# Substitutions in a nanobody against YddQ

The target is YddQ, an uncharacterized isochorismatase family protein from Bacillus subtilis: MTTALLVIDIQNDYFPNGKMALTNPEKAAQNAAKLLSHFRNTGAPVFHVQHITEGNIAHFFHPNTEGVEIHESVRPLEKETVIVKHMPNSFFNTDLNGKLQEEGVKELVVCGMMSHMCIDATVRSAVEHGYVCQVVEDACATTTLQIEDKIVPAEHVHYAFMAALNGVYATVKTTEAFLK

The starting nanobody, numbered sequentially along its chain, is: DVQLVESGGGLVQPGGSLRLSCAASGFTRSIAIMGWFRQAPGKEREFIGAIIKVNGNIYYAVSEKGRFTISRDNSKNTLYLQMNSLRPEDTAVYYCAAARSSGGEYWGEENVDYWGQGTLVTVSS

Modelled complex:
Amino acid sequence: MTTALLVIDIQNDYFPNGKMALTNPEKAAQNAAKLLSHFRNTGAPVFHVQHITEGNIAHFFHPNTEGVEIHESVRPLEKETVIVKHMPNSFFNTDLNGKLQEEGVKELVVCGMMSHMCIDATVRSAVEHGYVCQVVEDACATTTLQIEDKIVPAEHVHYAFMAALNGVYATVKTTEAFLK
Amino acid sequence: DVQLVESGGGLVQPGGSLRLSCAASGFTRSIAIMGWFRQAPGKEREFIGAIIKVNGNIYYAVSEKGRFTISRDNSKNTLYLQMNSLRPEDTAVYYCAAARSSGGEYWGEENVDYWGQGTLVTVSS
Repeated sequence: MTTALLVIDIQNDYFPNGKMALTNPEKAAQNAAKLLSHFRNTGAPVFHVQHITEGNIAHFFHPNTEGVEIHESVRPLEKETVIVKHMPNSFFNTDLNGKLQEEGVKELVVCGMMSHMCIDATVRSAVEHGYVCQVVEDACATTTLQIEDKIVPAEHVHYAFMAALNGVYATVKTTEAFLK
Repeated sequence: DVQLVESGGGLVQPGGSLRLSCAASGFTRSIAIMGWFRQAPGKEREFIGAIIKVNGNIYYAVSEKGRFTISRDNSKNTLYLQMNSLRPEDTAVYYCAAARSSGGEYWGEENVDYWGQGTLVTVSS
């Protein structure tokens, strides 16, 4: 069974001074970098996903900005695959599934941003495509959300989505638990 | 309910500056995002930028060239638009807008729940 790492949307706009700074993005990126080093050292496949927004009303990840670039901590190697997407689901209108099949991938280890959006959408889609998924939760980050007068702090958003994924869709682990 | 009232519009010469204000009142706890739109004569209303209340992140339209700055004061119920280096094509009615949800990476007119009545800015010599 071939297991691949999927690094989703760890991009500069999610970091301090970016247009959509998240809660504690640096710690998530450090953990993602540990996963990345592990996969590179074992020769296992790595896939990077880069989100690029389009249109005048897009607020962040604009083409040709520093904000859209993948953060230096998880910078892709030249031979590593980078999948560009325009929607939260990394499989939607991309060649991600085709690239995974070319490598014989059957299991995905998922990390990145945001926990409630691109991570959630991609994991659910991956299961529907037949992949077994692990999510490394402390290598994911998100932000505080609000609907009406209901405010949900980032930590609560994060763990609500991790708990919802755990069991039915994925095995949720910490970086430490995954690595040993 | 929420009411938005803009002020600060007026006549200004090219190259000048104006600061617009938007005071929010009523059930302002339900406001998740506030922003600015404008509508020039004969044109569609266009997005300028917005701020998300709970995290302070500020968004600007892709077409924005860096002449406008959005901010909120410490009272948390007033939104500002600082406009610098004004040009005749900036002549428009400027609208304050608010939405009850902070979700999504795109925010435009279809996401707006509350509109102000607008304030006219005329840039003319």

All the structures and outcomes here are computed predictions, and none has been measured.

1. We begin with Arg29→Tyr in CDR1, and computed binding goes down sharply. Arg29 hydrogen-bonds through its backbone to target Gln146, whereas with tyrosine the nanobody has no reliably predicted position on the target. That leaves no new contacts to explain the drop. The starting design remains our reference, the best design so far.

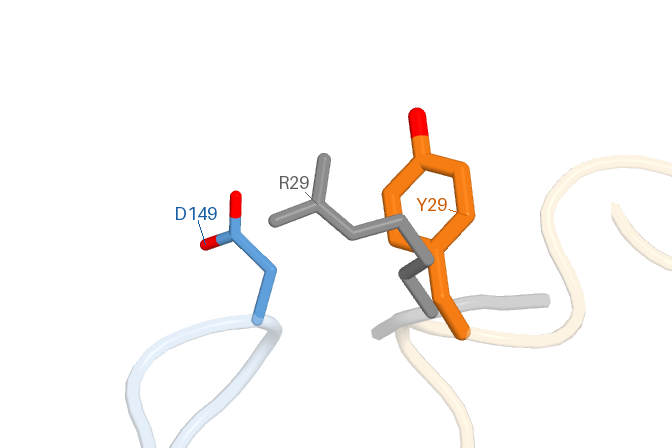
Arg29→Tyr near target Asp149, with the old side chain gray, the new one orange and target residues blue. The close-ups each come from a single predicted structure, whose polar contacts are dashed; a bond that most other predictions lack is treated as absent in the text.

2. Ser102→Leu, in CDR3, also ranks far lower. Serine holds the backbone of target Gln146 with hydrogen bonds from both its main chain and its side chain. The leucine complex is too uncertain to show what becomes of them.

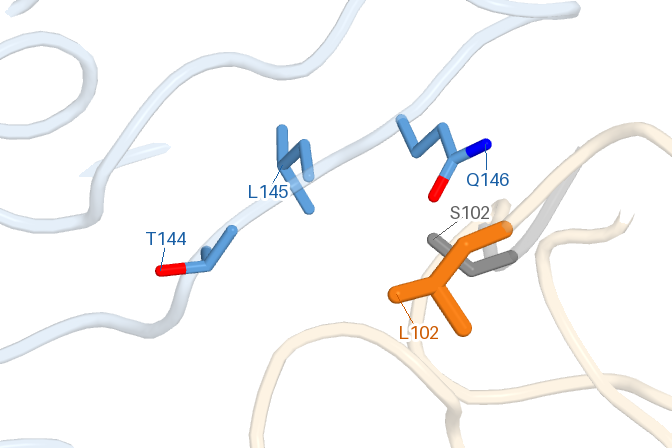
Ser102→Leu beside target Thr144, Leu145 and Gln146.

3. This trial combines Arg29→Lys, Tyr59→Leu in CDR2 and Glu105→Leu in CDR3, and computed binding goes up. Lys29 keeps the backbone bond to target Gln146. Leu59 still touches target His59 but exchanges Met20 for Lys19. Position 105 gives up glutamate's hydrogen bonds to target His51 and His59 and rests against Pro88, while binder Trp107 gains a backbone bond to target Ala58. This trial alone cannot divide the credit, and all three substitutions enter the new reference.

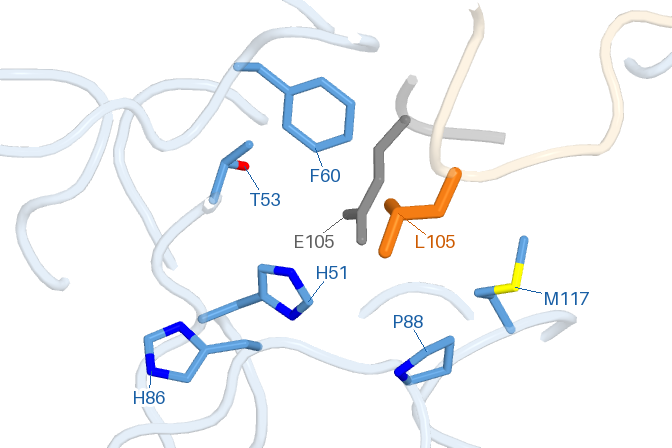
Glu105→Leu among target His51, Thr53, Phe60, His86, Pro88 and Met117.

4. With Ser30→Tyr in CDR1, plus Gly104→Asp and Tyr106→Trp in CDR3, the design ranks lower. Tyr30 reaches target Asp149 as well as Glu148. Asp104 finds no stable partner where glycine grazed target Met117. Trp106 touches more of the target and hydrogen-bonds to His59, but loses tyrosine's bond to the His86 backbone. Broader contact evidently guarantees no gain, though we cannot blame any one substitution.

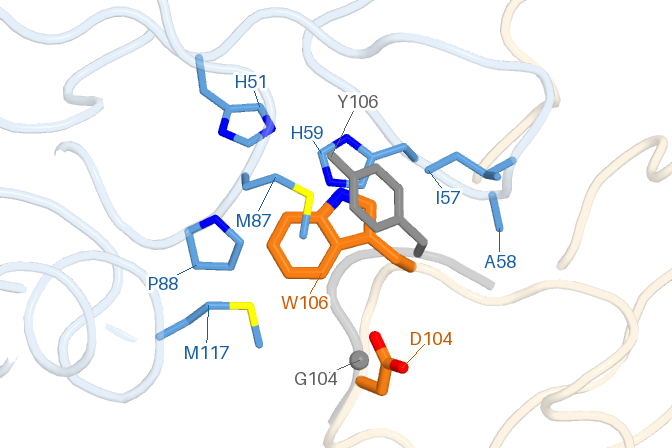
Tyr106→Trp and Gly104→Asp with target residues including Ile57, His59, Met87 and Met117.

5. Lys29→Ser leaves computed binding essentially unchanged. Serine makes the same backbone bond to target Gln146, which suggests that this position needs neither length nor positive charge. The reference keeps lysine.

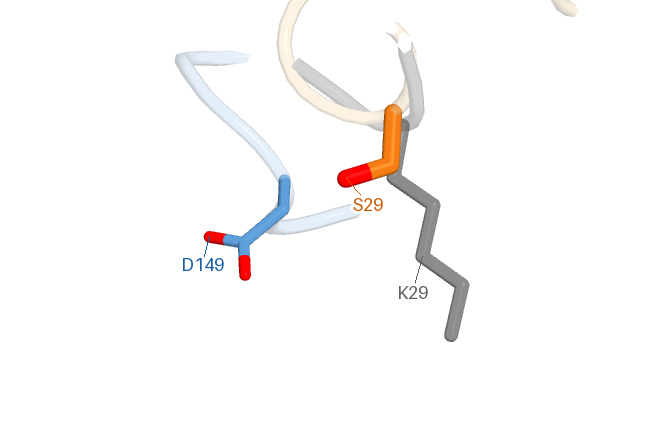
Lys29→Ser near target Asp149.

6. When Leu59→Tyr restores the original residue, computed binding goes down. Tyrosine hydrogen-bonds to target His59 but lacks leucine's contact with Lys19. Binder Tyr106 also leaves target Ile57, and Trp107 moves its backbone bond from target Ala58 to His59. Leucine may suit this arrangement of CDR3 better, and it probably contributes to the gain in trial 3.

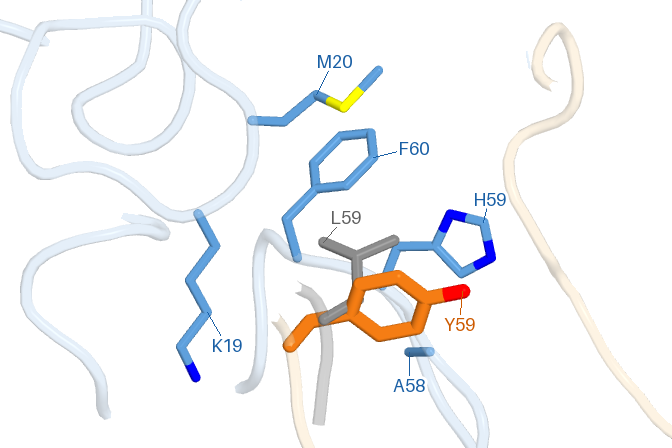
Leu59→Tyr among target Lys19, Met20, Ala58, His59 and Phe60.

7. Together, Lys29→Arg, Lys53→Leu in CDR2 and Leu59→Tyr rank lower. Arg29 adds contact with target Asp149, Leu53 loses lysine's faint touch on target Gln146, and Tyr59 again misses target Lys19. Binder Val54 also parts from target Gln146 and Ile151. Tyrosine could account for the decline, so the effect of Leu53 stays unknown.

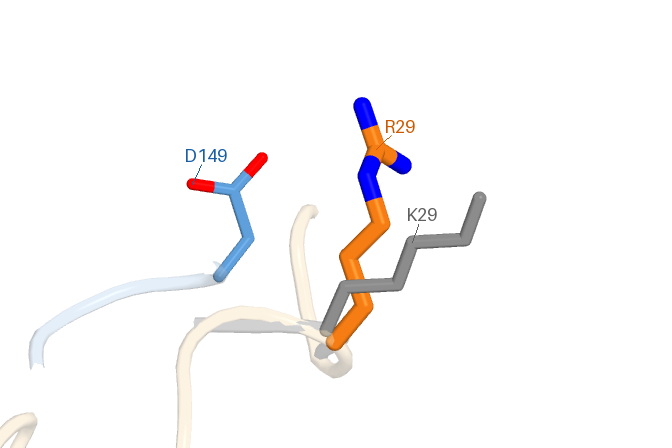
Lys29→Arg near target Asp149.

8. Next come Lys29→Arg, Ile33→Val in CDR1 and Leu105→Lys, and computed binding goes down. Position 29 keeps its backbone bond, and neither residue at 33 steadily touches the target. Lys105 retains target Pro88, adds Phe60 and hydrogen-bonds to His51, but brings its positive charge close to target Lys85. Repulsion is a plausible cause, although this trial does not isolate it.

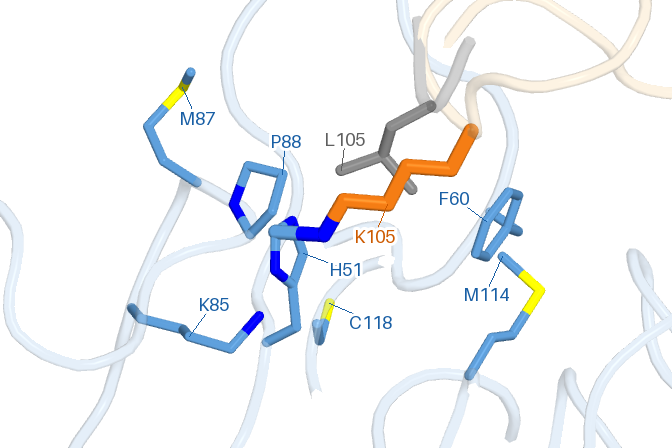
Leu105→Lys with target residues including His51, Phe60, Lys85 and Pro88.

9. Arg100→Lys, in CDR3, ranks about level with the reference. Both residues pair backbone to backbone with target Glu148 and form a salt bridge to its side chain. Either positive group seems to serve, and arginine stays.

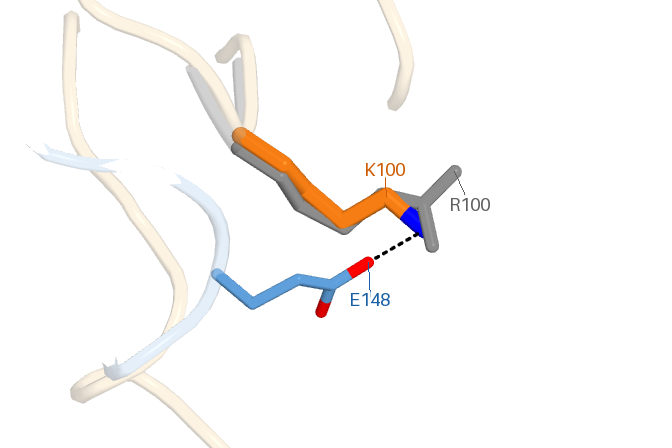
Arg100→Lys beside target Glu148.

10. Glu110→Val, further along CDR3, hardly moves computed binding. Neither side chain has a lasting contact with the target, which may be why removing the charge matters so little. We keep glutamate.

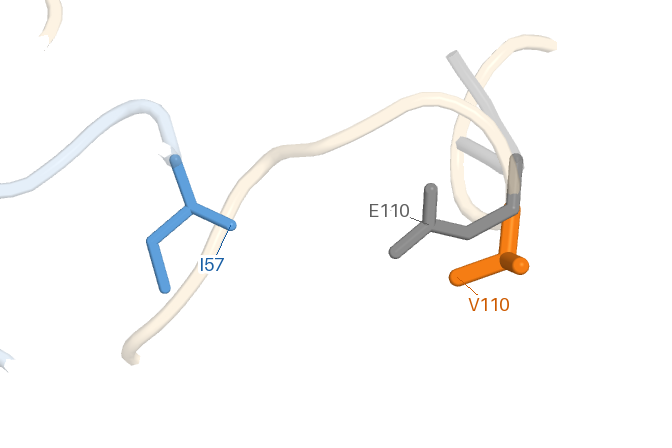
Glu110→Val with target Ile57.

11. Lys29→Arg on its own ranks about the same, so lysine remains. Arginine preserves the backbone bond to target Gln146 and adds a salt bridge to Asp149, perhaps too exposed to water to help. This points toward the other substitutions as the source of the declines in trials 7 and 8.

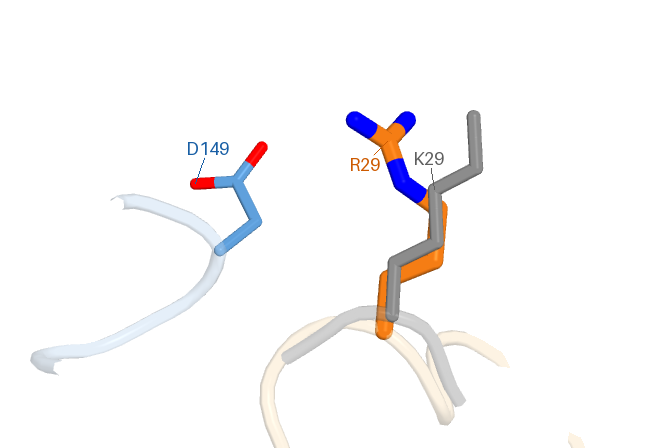
Lys29→Arg beside target Asp149.

12. With Ile52→Phe in CDR2, computed binding goes down. Both side chains lie against target Met20, but binder Asn57 now loses that methionine, and framework Phe47 loses target Ile57. The larger ring may unsettle the fit by more than new bonds from binder Tyr106 to target His51 and His59 can repay.

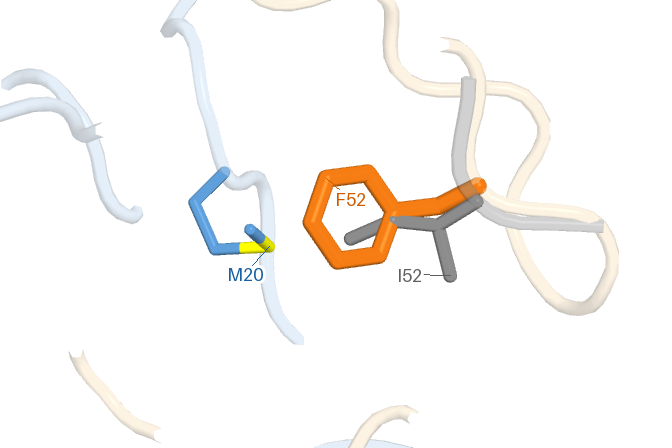
Ile52→Phe beside target Met20.

13. Leu59→Thr ranks lower. Threonine still touches target Lys19 and His59, and even hydrogen-bonds to the Lys19 backbone. Elsewhere CDR3 gains contacts, while binder Phe47, Asn57 and Val62 each lose one. Since both threonine and tyrosine add a hydrogen bond yet trail leucine, nonpolar shape seems to matter more here.

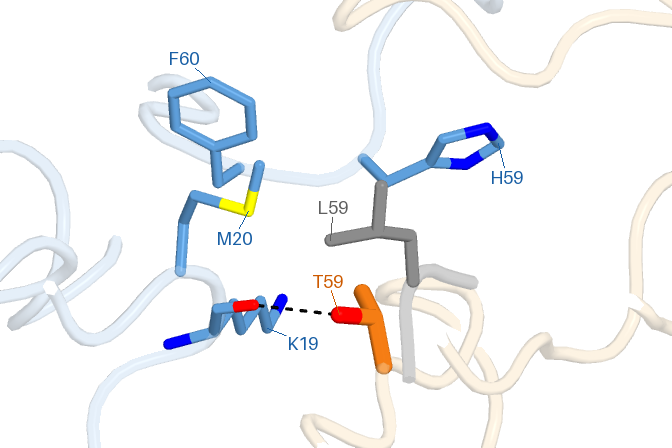
Leu59→Thr among target Lys19, Met20, His59 and Phe60.

14. Ser102→Trp ranks slightly higher and joins the reference. Tryptophan gives up serine's side-chain bond, keeps the backbone pairing with target Gln146 and reaches Met20. Its neighbours engage too: Ser101 touches target Ile147, and the Gly103 backbone bonds to target His116. An aromatic ring against methionine may offset the lost bond. Bulk alone is therefore unlikely to explain leucine's result in trial 2, although that trial uses a different reference.

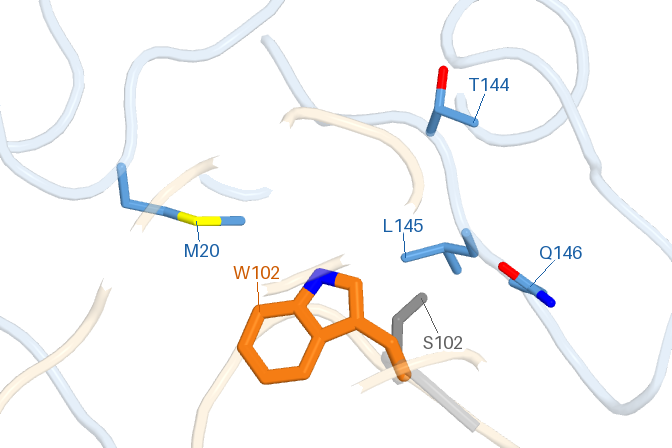
Ser102→Trp with target Met20, Thr144, Leu145 and Gln146.

15. With Leu105→Trp, computed binding goes up, and the substitution is kept. In the reference, Leu105 touches target His59, Pro88 and Met117 and makes a backbone bond to His59. Tryptophan lacks that bond but keeps all three neighbours and adds target His51, Phe60, Met114 and Cys118. Its broad ring probably fills this largely nonpolar pocket more completely. Meanwhile, binder Leu59 lets go of target Lys19, whose backbone now bonds to binder Asn57.

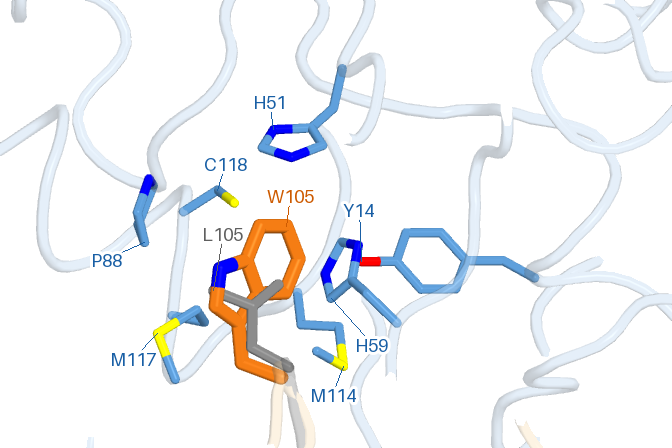
Leu105→Trp among target Tyr14, His51, His59, Pro88, Met114, Met117 and Cys118.

The best design overall carries Arg29→Lys, Tyr59→Leu, Ser102→Trp and Glu105→Trp. It ranks far higher than the start, and its interface is predicted with confidence. Its sequence is: DVQLVESGGGLVQPGGSLRLSCAASGFTKSIAIMGWFRQAPGKEREFIGAIIKVNGNILYAVSEKGRFTISRDNSKNTLYLQMNSLRPEDTAVYYCAAARSWGGWYWGEENVDYWGQGTLVTVSS

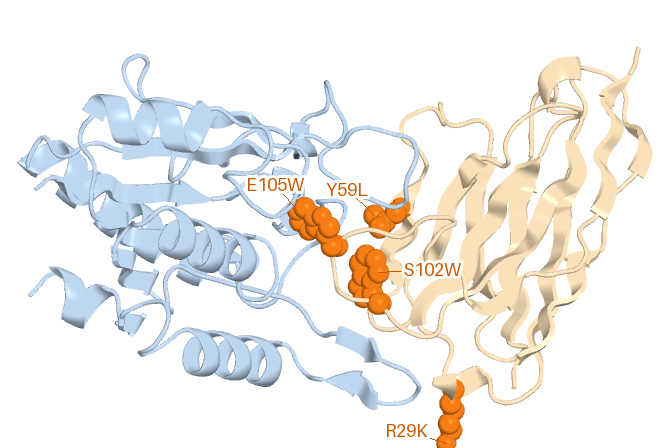
The final complex, with the target pale blue, the binder pale orange and the side chains that differ from the start as orange spheres.

So what does YddQ want from a binder? The predictions favor backbone hydrogen bonds to target Gln146 from binder positions 29, 31 and 102, and to target Glu148 from position 100, where arginine or lysine also supplies a salt bridge. On another side, framework Phe47, Val62 and Ser63 join CDR3 Tyr106 and Trp107 along the target loop from Asn56 to His62.

Among the binder side chains tried, they favor tryptophan at 105 for the pocket around target Pro88 and Met117, leucine at 59, isoleucine at 52 and, by a small margin, tryptophan at 102 against target Met20. Position 29 accepts lysine, arginine or serine, and 110 accepts glutamate or valine. The predictions disfavor tyrosine or threonine at 59, phenylalanine at 52 and possibly a positive charge at 105, and they weigh heavily against tyrosine at 29 and leucine at 102, at least in the starting design.